Mutations in a minibinder against a putative pre-16S rRNA nuclease

Our target is a putative pre-16S rRNA nuclease, with this sequence: MICPGMDDFAAALPRVGALAGLDLGTKTIGVAVSDTLRGIATPLRTIRREKFSLDLADLMKTVAERQIAGFVLGLPVNMDGSEGPRAQSTRAFARNLEKLTPLPITFWDERLSTVAAERAMLEADLSRKRRAELVDHVAAGFILQGALDRLAHLGRAHG

We start from this minibinder: SKLEKLKELLSEFLSKNKKRLERMGQEEREKEVKKFLKKEAKKLKIEDIDVDKIVEKAKKVASKRGQLNISPQDFIVGFRIYIAEQ

Computed backbone of the complex, before any changes:
């Protein structure tokens, strides 16, 4: 179920349960997960994209292992508020994901976090060999943390 | 892996203790995180964990965000960087 806003998303969630945050790139999916109390987002892994059915099967293994209760997708909106091809692709991914899981799905506006600056910082720090994988799931962590902080503000996340 | 499990335990610890840790000064908060990591690493039989380096990475992450205080997220990212370097 794709939720149009964080209020609708919060209402659709169970009282407790971890959330997954996704940073959707053209070649990768960065994955972060939260604790069951939705306080802290933790970078988990990067999925190398092949085709949707394989990518989703890999993602759903993590969902099952971590008992994920909902998804937060980073939405790369342009700074002027318009949606380009990456935002459109993110929405298409969400519609396909919705067909395969009843779990709530929402978007997090990437302008509301410092994902781009944090990505650049990590790229400057890391060895070339590890850079791409680490950066993407750490970026997913920042996306998810923004959403977790918003959820806590909205309803004082009751576990 | 054992280090991934420890990272997960750290995330849970930071979440459960968020308010208590926020009330501490930064030096005391670092000490609490190191103490937790040493304790849980021993239970997981992780040898030669360098908790000082983990906190050092977390400080660098916070500094690059323009912050003096290390947030819970900064500790987690610092630990992830530490794992990547092992």

The structures are computed, so take every effect on binding as a prediction and none as a measurement.

Round 1. We begin with E8H, in the binder's first helix, and it scores about level with the starting design, our initial baseline. E8 forms a salt bridge with target R66, which a mostly neutral histidine would be unlikely to keep. The mutant cannot be placed reliably, though, so its contacts are unknown. We keep E8.

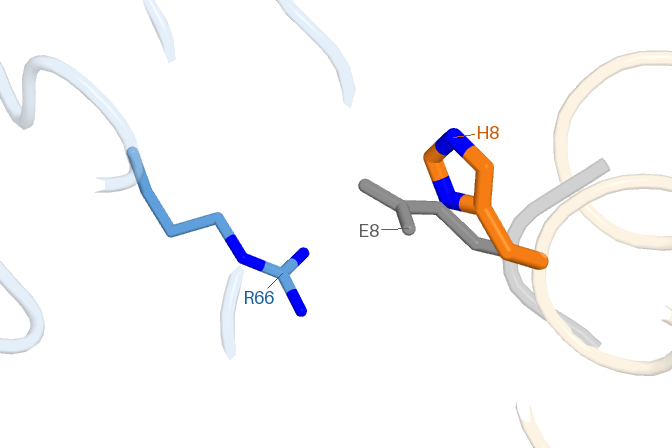
E8H beside target R66, with the old side chain in gray, the new one in orange and the target in blue. Only one of the repeated predictions is pictured each time, with dashes for its possible hydrogen bonds; a bond that most other predictions lack is treated as absent in the text.

Round 2. K7E and S11M, both in helix 1, leave the modelled interface about as good as before. Binder position 7 still rests against target T42 but loses its hydrogen bond to the backbone of target P43. Position 11 trades a hydrogen bond to T42 for packing against target S34, D35, I40 and T42. Elsewhere, binder K18 and R80 gain contacts with target D149 and P43, respectively. Gains and losses may cancel, and neither mutation is kept.

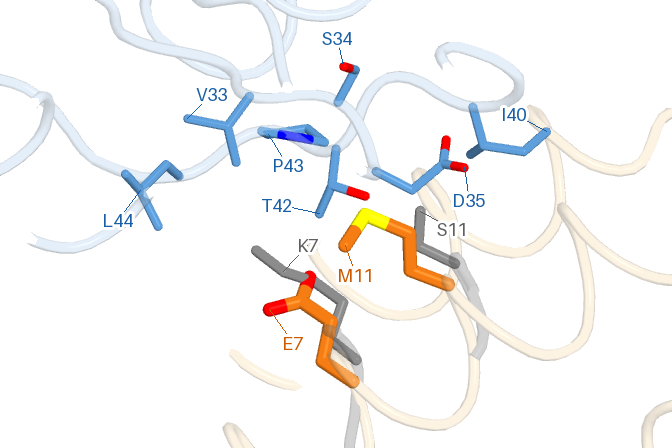
K7E and S11M among target residues including S34, D35, I40, T42 and P43.

Round 3. With Q73H, in helix 4, the design is predicted to bind far more tightly. The glutamine lies against target F142 and Q145. Histidine keeps both, adds packing with target A41 and G141, and hydrogen-bonds to the A41 backbone. Its compact, polar ring seems well suited to bridging the target's strand and helix here. In helix 1, binder L14 now meets target I40, while binder K18 gains a hydrogen bond to the backbone of target G39 and a salt bridge with target D149. This becomes the baseline.

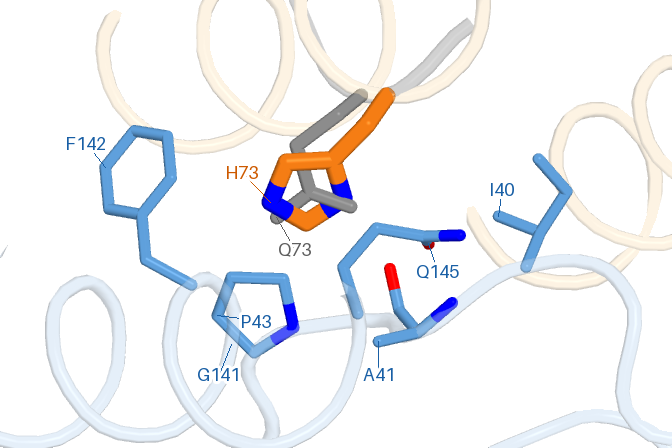
Q73H with target residues including A41, G141, F142 and Q145.

Round 4. E8D, in helix 1, scores neither clearly above nor below the baseline. Both acids form a salt bridge with target R66, which suggests that either length serves in this setting. The baseline stays as it is.

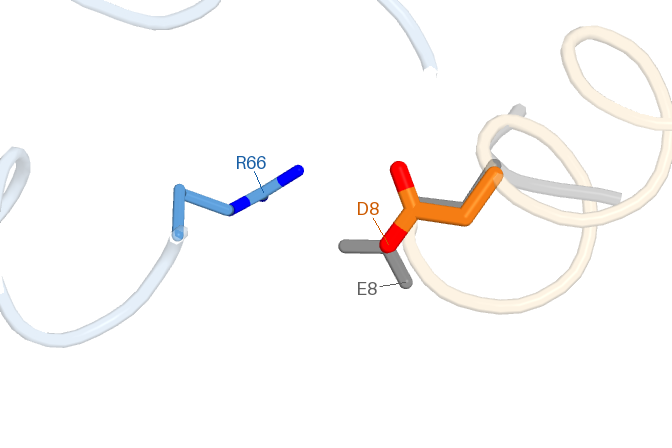
E8D next to target R66.

Round 5. Next comes S11G, also in helix 1, and the modelled interface improves. Serine's hydrogen bond to target T42 goes, and glycine only grazes target I40 and T42. Glycine usually destabilizes a helix, but removing the side chain may let this one settle closer, since binder S15 gains packing against target G39. We carry G11 forward.

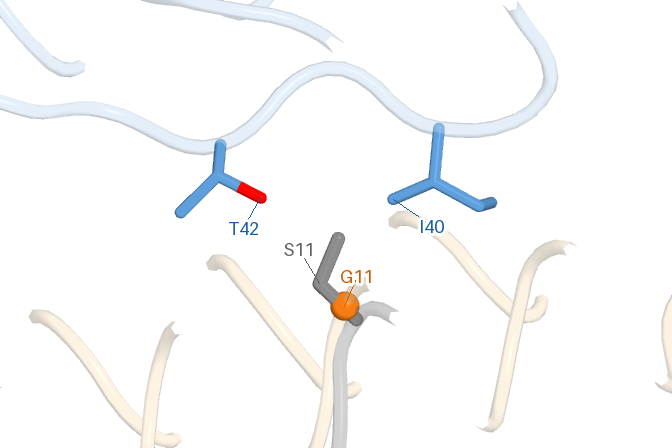
S11G alongside target I40 and T42.

Round 6. E8D in helix 1, paired with P72L in helix 4, scores above the baseline. By now binder E8 hardly reaches target R66, whereas D8 makes the salt bridge. Leucine settles against target I40, which proline only brushed. Binder I76 also gains contact with I40, and binder R65 with target F142. E8D alone was neutral on an earlier baseline, so it is tempting to credit the leucine, but this round cannot separate them. Both are kept.

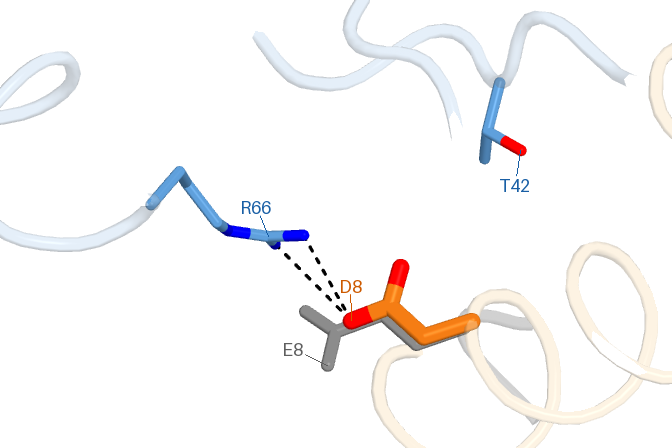
E8D with target T42 and R66.

Round 7. K19R, in helix 1, makes no appreciable difference to predicted binding. Neither side chain holds a lasting contact with the target, which probably explains why exchanging one positive charge for another matters so little. K19 stays.

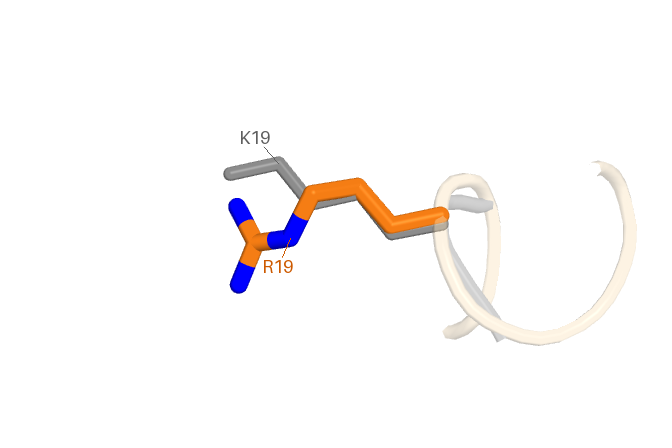
K19R, with no target residue near enough to draw.

Round 8. With H73R, in helix 4, the modelled interface deteriorates sharply. Arginine retains packing with target F142 and Q145 and finds a salt bridge with target E118. But it gives up histidine's packing against target A41 and G141, and the hydrogen bonds to the A41 backbone and to Q145. Binder K18 and R65 lose their partners too, although binder I76, R80 and I81 gain packing. Apparently the new contacts cannot replace the ring's close fit. We keep H73.

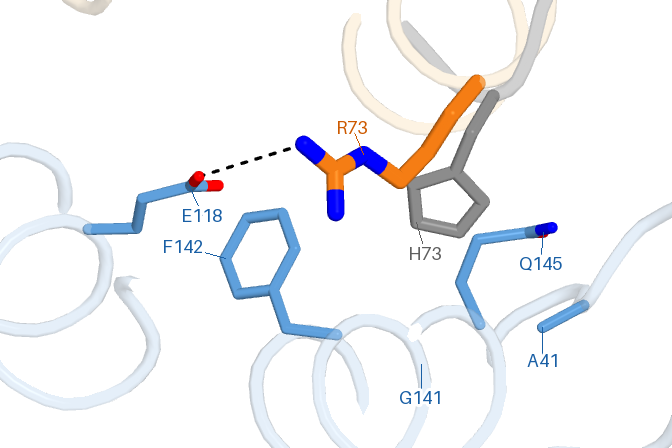
H73R among target A41, E118, G141, F142 and Q145.

Round 9. Combine S71P, in the loop before helix 4, with I76A, inside that helix, and the design is predicted to bind more tightly. Position 71 has no persistent target contact either way. Alanine keeps isoleucine's contact with target T42 but not with target I40, and binder L72 and V77 lose packing with target I40 and F142, respectively. These contacts do not explain the gain. Proline may stiffen the loop, or alanine may relieve crowding. Both join the baseline.

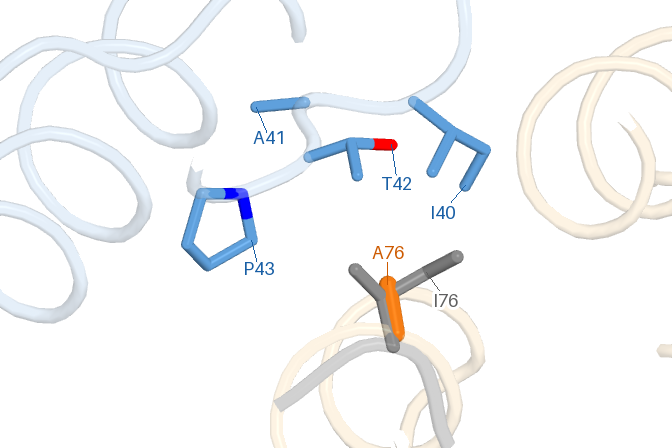
I76A facing target I40, A41, T42 and P43.

Round 10. D8Y and L14W, both in helix 1, score far below the baseline. Beforehand, D8 pairs with target R66 and L14 leans on target I40. Afterward, the binder's placement is too uncertain to read contacts from. Tyrosine removes a negative charge and tryptophan may be too bulky, so either could be responsible. We take neither.

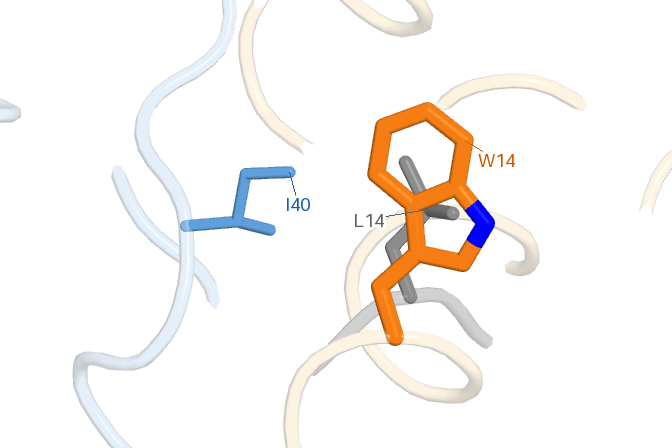
L14W beside target I40.

Round 11. For S15K in helix 1 together with P71I in the loop, the prediction is much weaker binding. The small serine nestles against target D35, G39 and I40, hydrogen-bonding to D35 and the G39 backbone, while binder P71 has no stable contact. The mutant yields no dependable structure of the complex. Lysine may not fit, despite the nearby acid, or the loop may miss its proline. Both mutations are dropped.

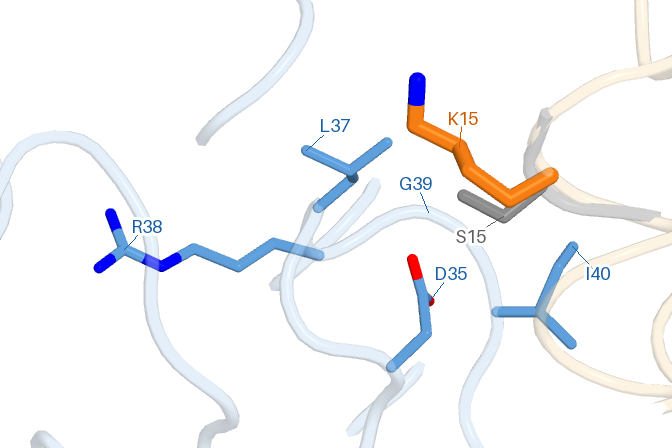
S15K with target D35, L37, R38, G39 and I40.

Round 12. V61M in helix 3 arrives with D74E in helix 4, and the modelled interface deteriorates. Valine only skims target A120 and F142, whereas methionine packs against target L122 and F142. Glutamate also makes fuller contact with F142 than aspartate did, but brings its negative charge near target E118. Binder H73 gains target I40 while losing its hold on target A41, and binder R65 leaves F142. Repulsion and the disturbed histidine may outweigh the gains, which include a salt bridge from binder K60 to target D125. The baseline stands.

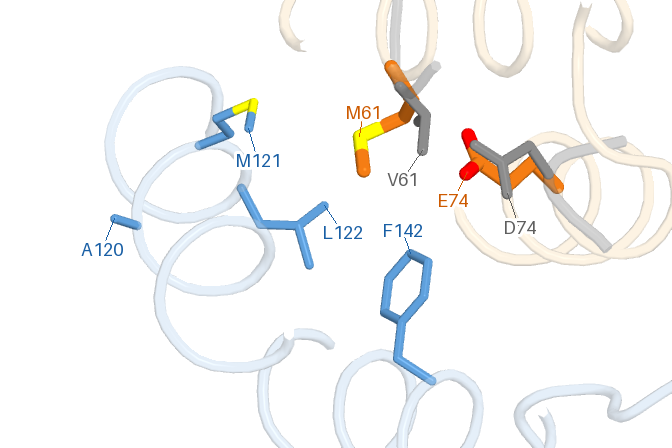
V61M and D74E near target A120, M121, L122 and F142.

Round 13. S15K in helix 1 with H73L in helix 4 scores far below the baseline. This pair replaces both the serine that hydrogen-bonds to target D35 and G39 and the histidine that bonds to the backbone of target A41. We have no trustworthy placement for the mutant. Leucine's side chain cannot hydrogen-bond, which may contribute, but its effect is entangled with the lysine's. Neither is kept.

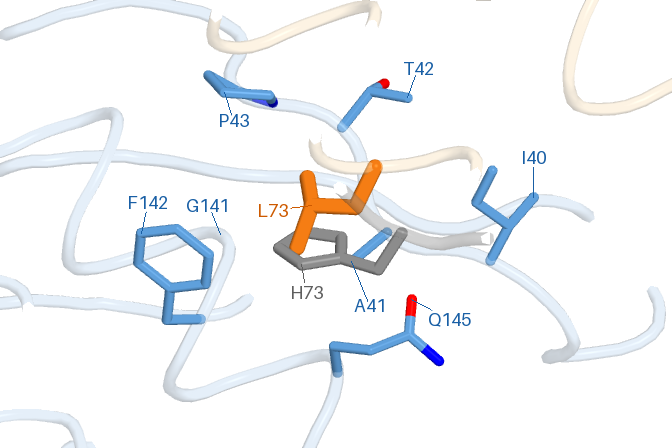
H73L with target residues including A41, G141, F142 and Q145.

Round 14. With L72I, in helix 4, the design is predicted to bind far more weakly. Isoleucine actually packs against target I40, which leucine now only brushes, and binder K64 and V77 gain contacts too. However, binder H73 loses target G141, and binder A76 loses target T42. Branching close to the backbone may shift the helix, although the contacts hardly account for so large a drop. L72 stays.

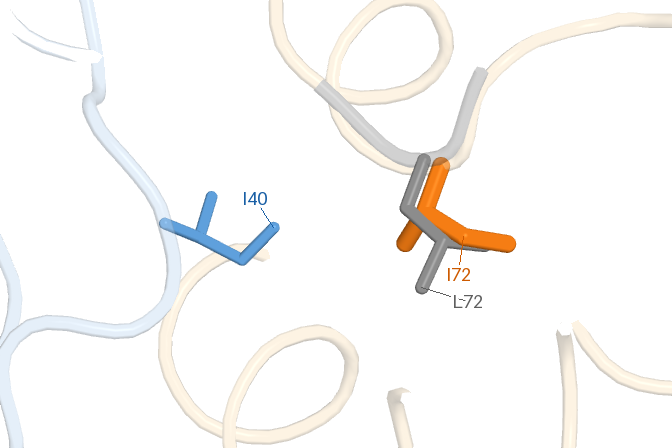
L72I next to target I40.

Round 15. When S15K in helix 1 is paired with R80F in helix 4, the modelled interface deteriorates severely. R80 lies along target P43, L134 and H137 and hydrogen-bonds to H137, a bond phenylalanine cannot supply. S15 holds target D35, G39 and I40. The mutant's contacts cannot be assigned with confidence. Every pair containing S15K falls steeply, which casts suspicion on the lysine, though it is never tested alone. We discard both mutations.

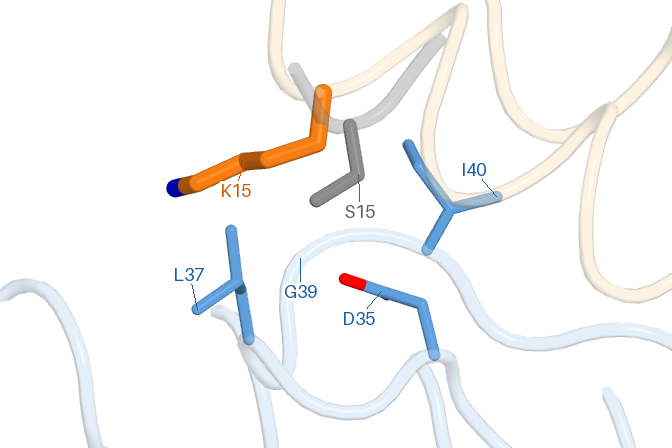
S15K alongside target D35, L37, G39 and I40.

The best design is therefore the one from round 9. It carries E8D, S11G, S71P, P72L, Q73H and I76A, has a confidently modelled interface, and scores far above the start.

Here is its sequence: SKLEKLKDLLGEFLSKNKKRLERMGQEEREKEVKKFLKKEAKKLKIEDIDVDKIVEKAKKVASKRGQLNIPLHDFAVGFRIYIAEQ

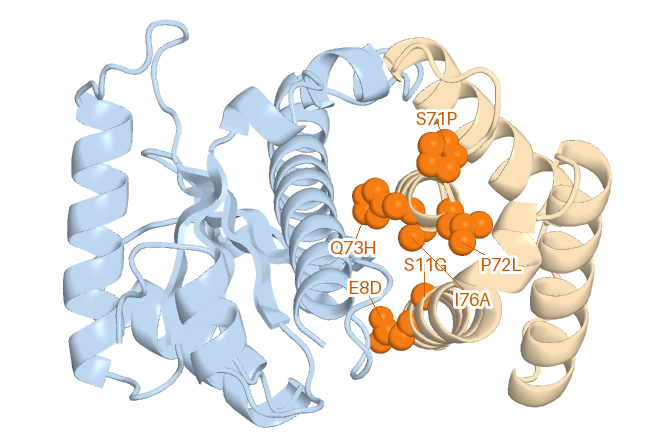
The whole final complex, with the target in pale blue, the binder in pale orange and side chains that differ from the start as orange spheres.

So what does this target want? Most clearly, the predictions favor histidine at binder position 73, bonded to the backbone of target A41 and fitted against target G141, F142 and Q145. Nearby they favor leucine over isoleucine at 72, and P71 with A76 as a pair. Further along helix 4, the binder's nonpolar V77, I81 and A84 meet target V138, M121 and L134, respectively, while binder R80 bonds to target H137. From helix 3, binder K64 pairs with target E123, and binder R65 rests on target F142.

In helix 1, the favored arrangement has glycine at 11, leucine at 14 against target I40, and a small hydrogen-bonding serine at 15. Charged residues flank these: binder K7 reaches the backbone of target P43, an acid at 8 pairs with target R66, and binder K18 pairs with target D149.

The predictions argue against arginine at binder position 73 and isoleucine at 72. More tentatively, because the evidence comes from paired mutations, they disfavor bulky side chains at 14 and 15, and an acid at 74 long enough to approach target E118. Extra contacts do not seem to pay when they disturb the fit of binder H73.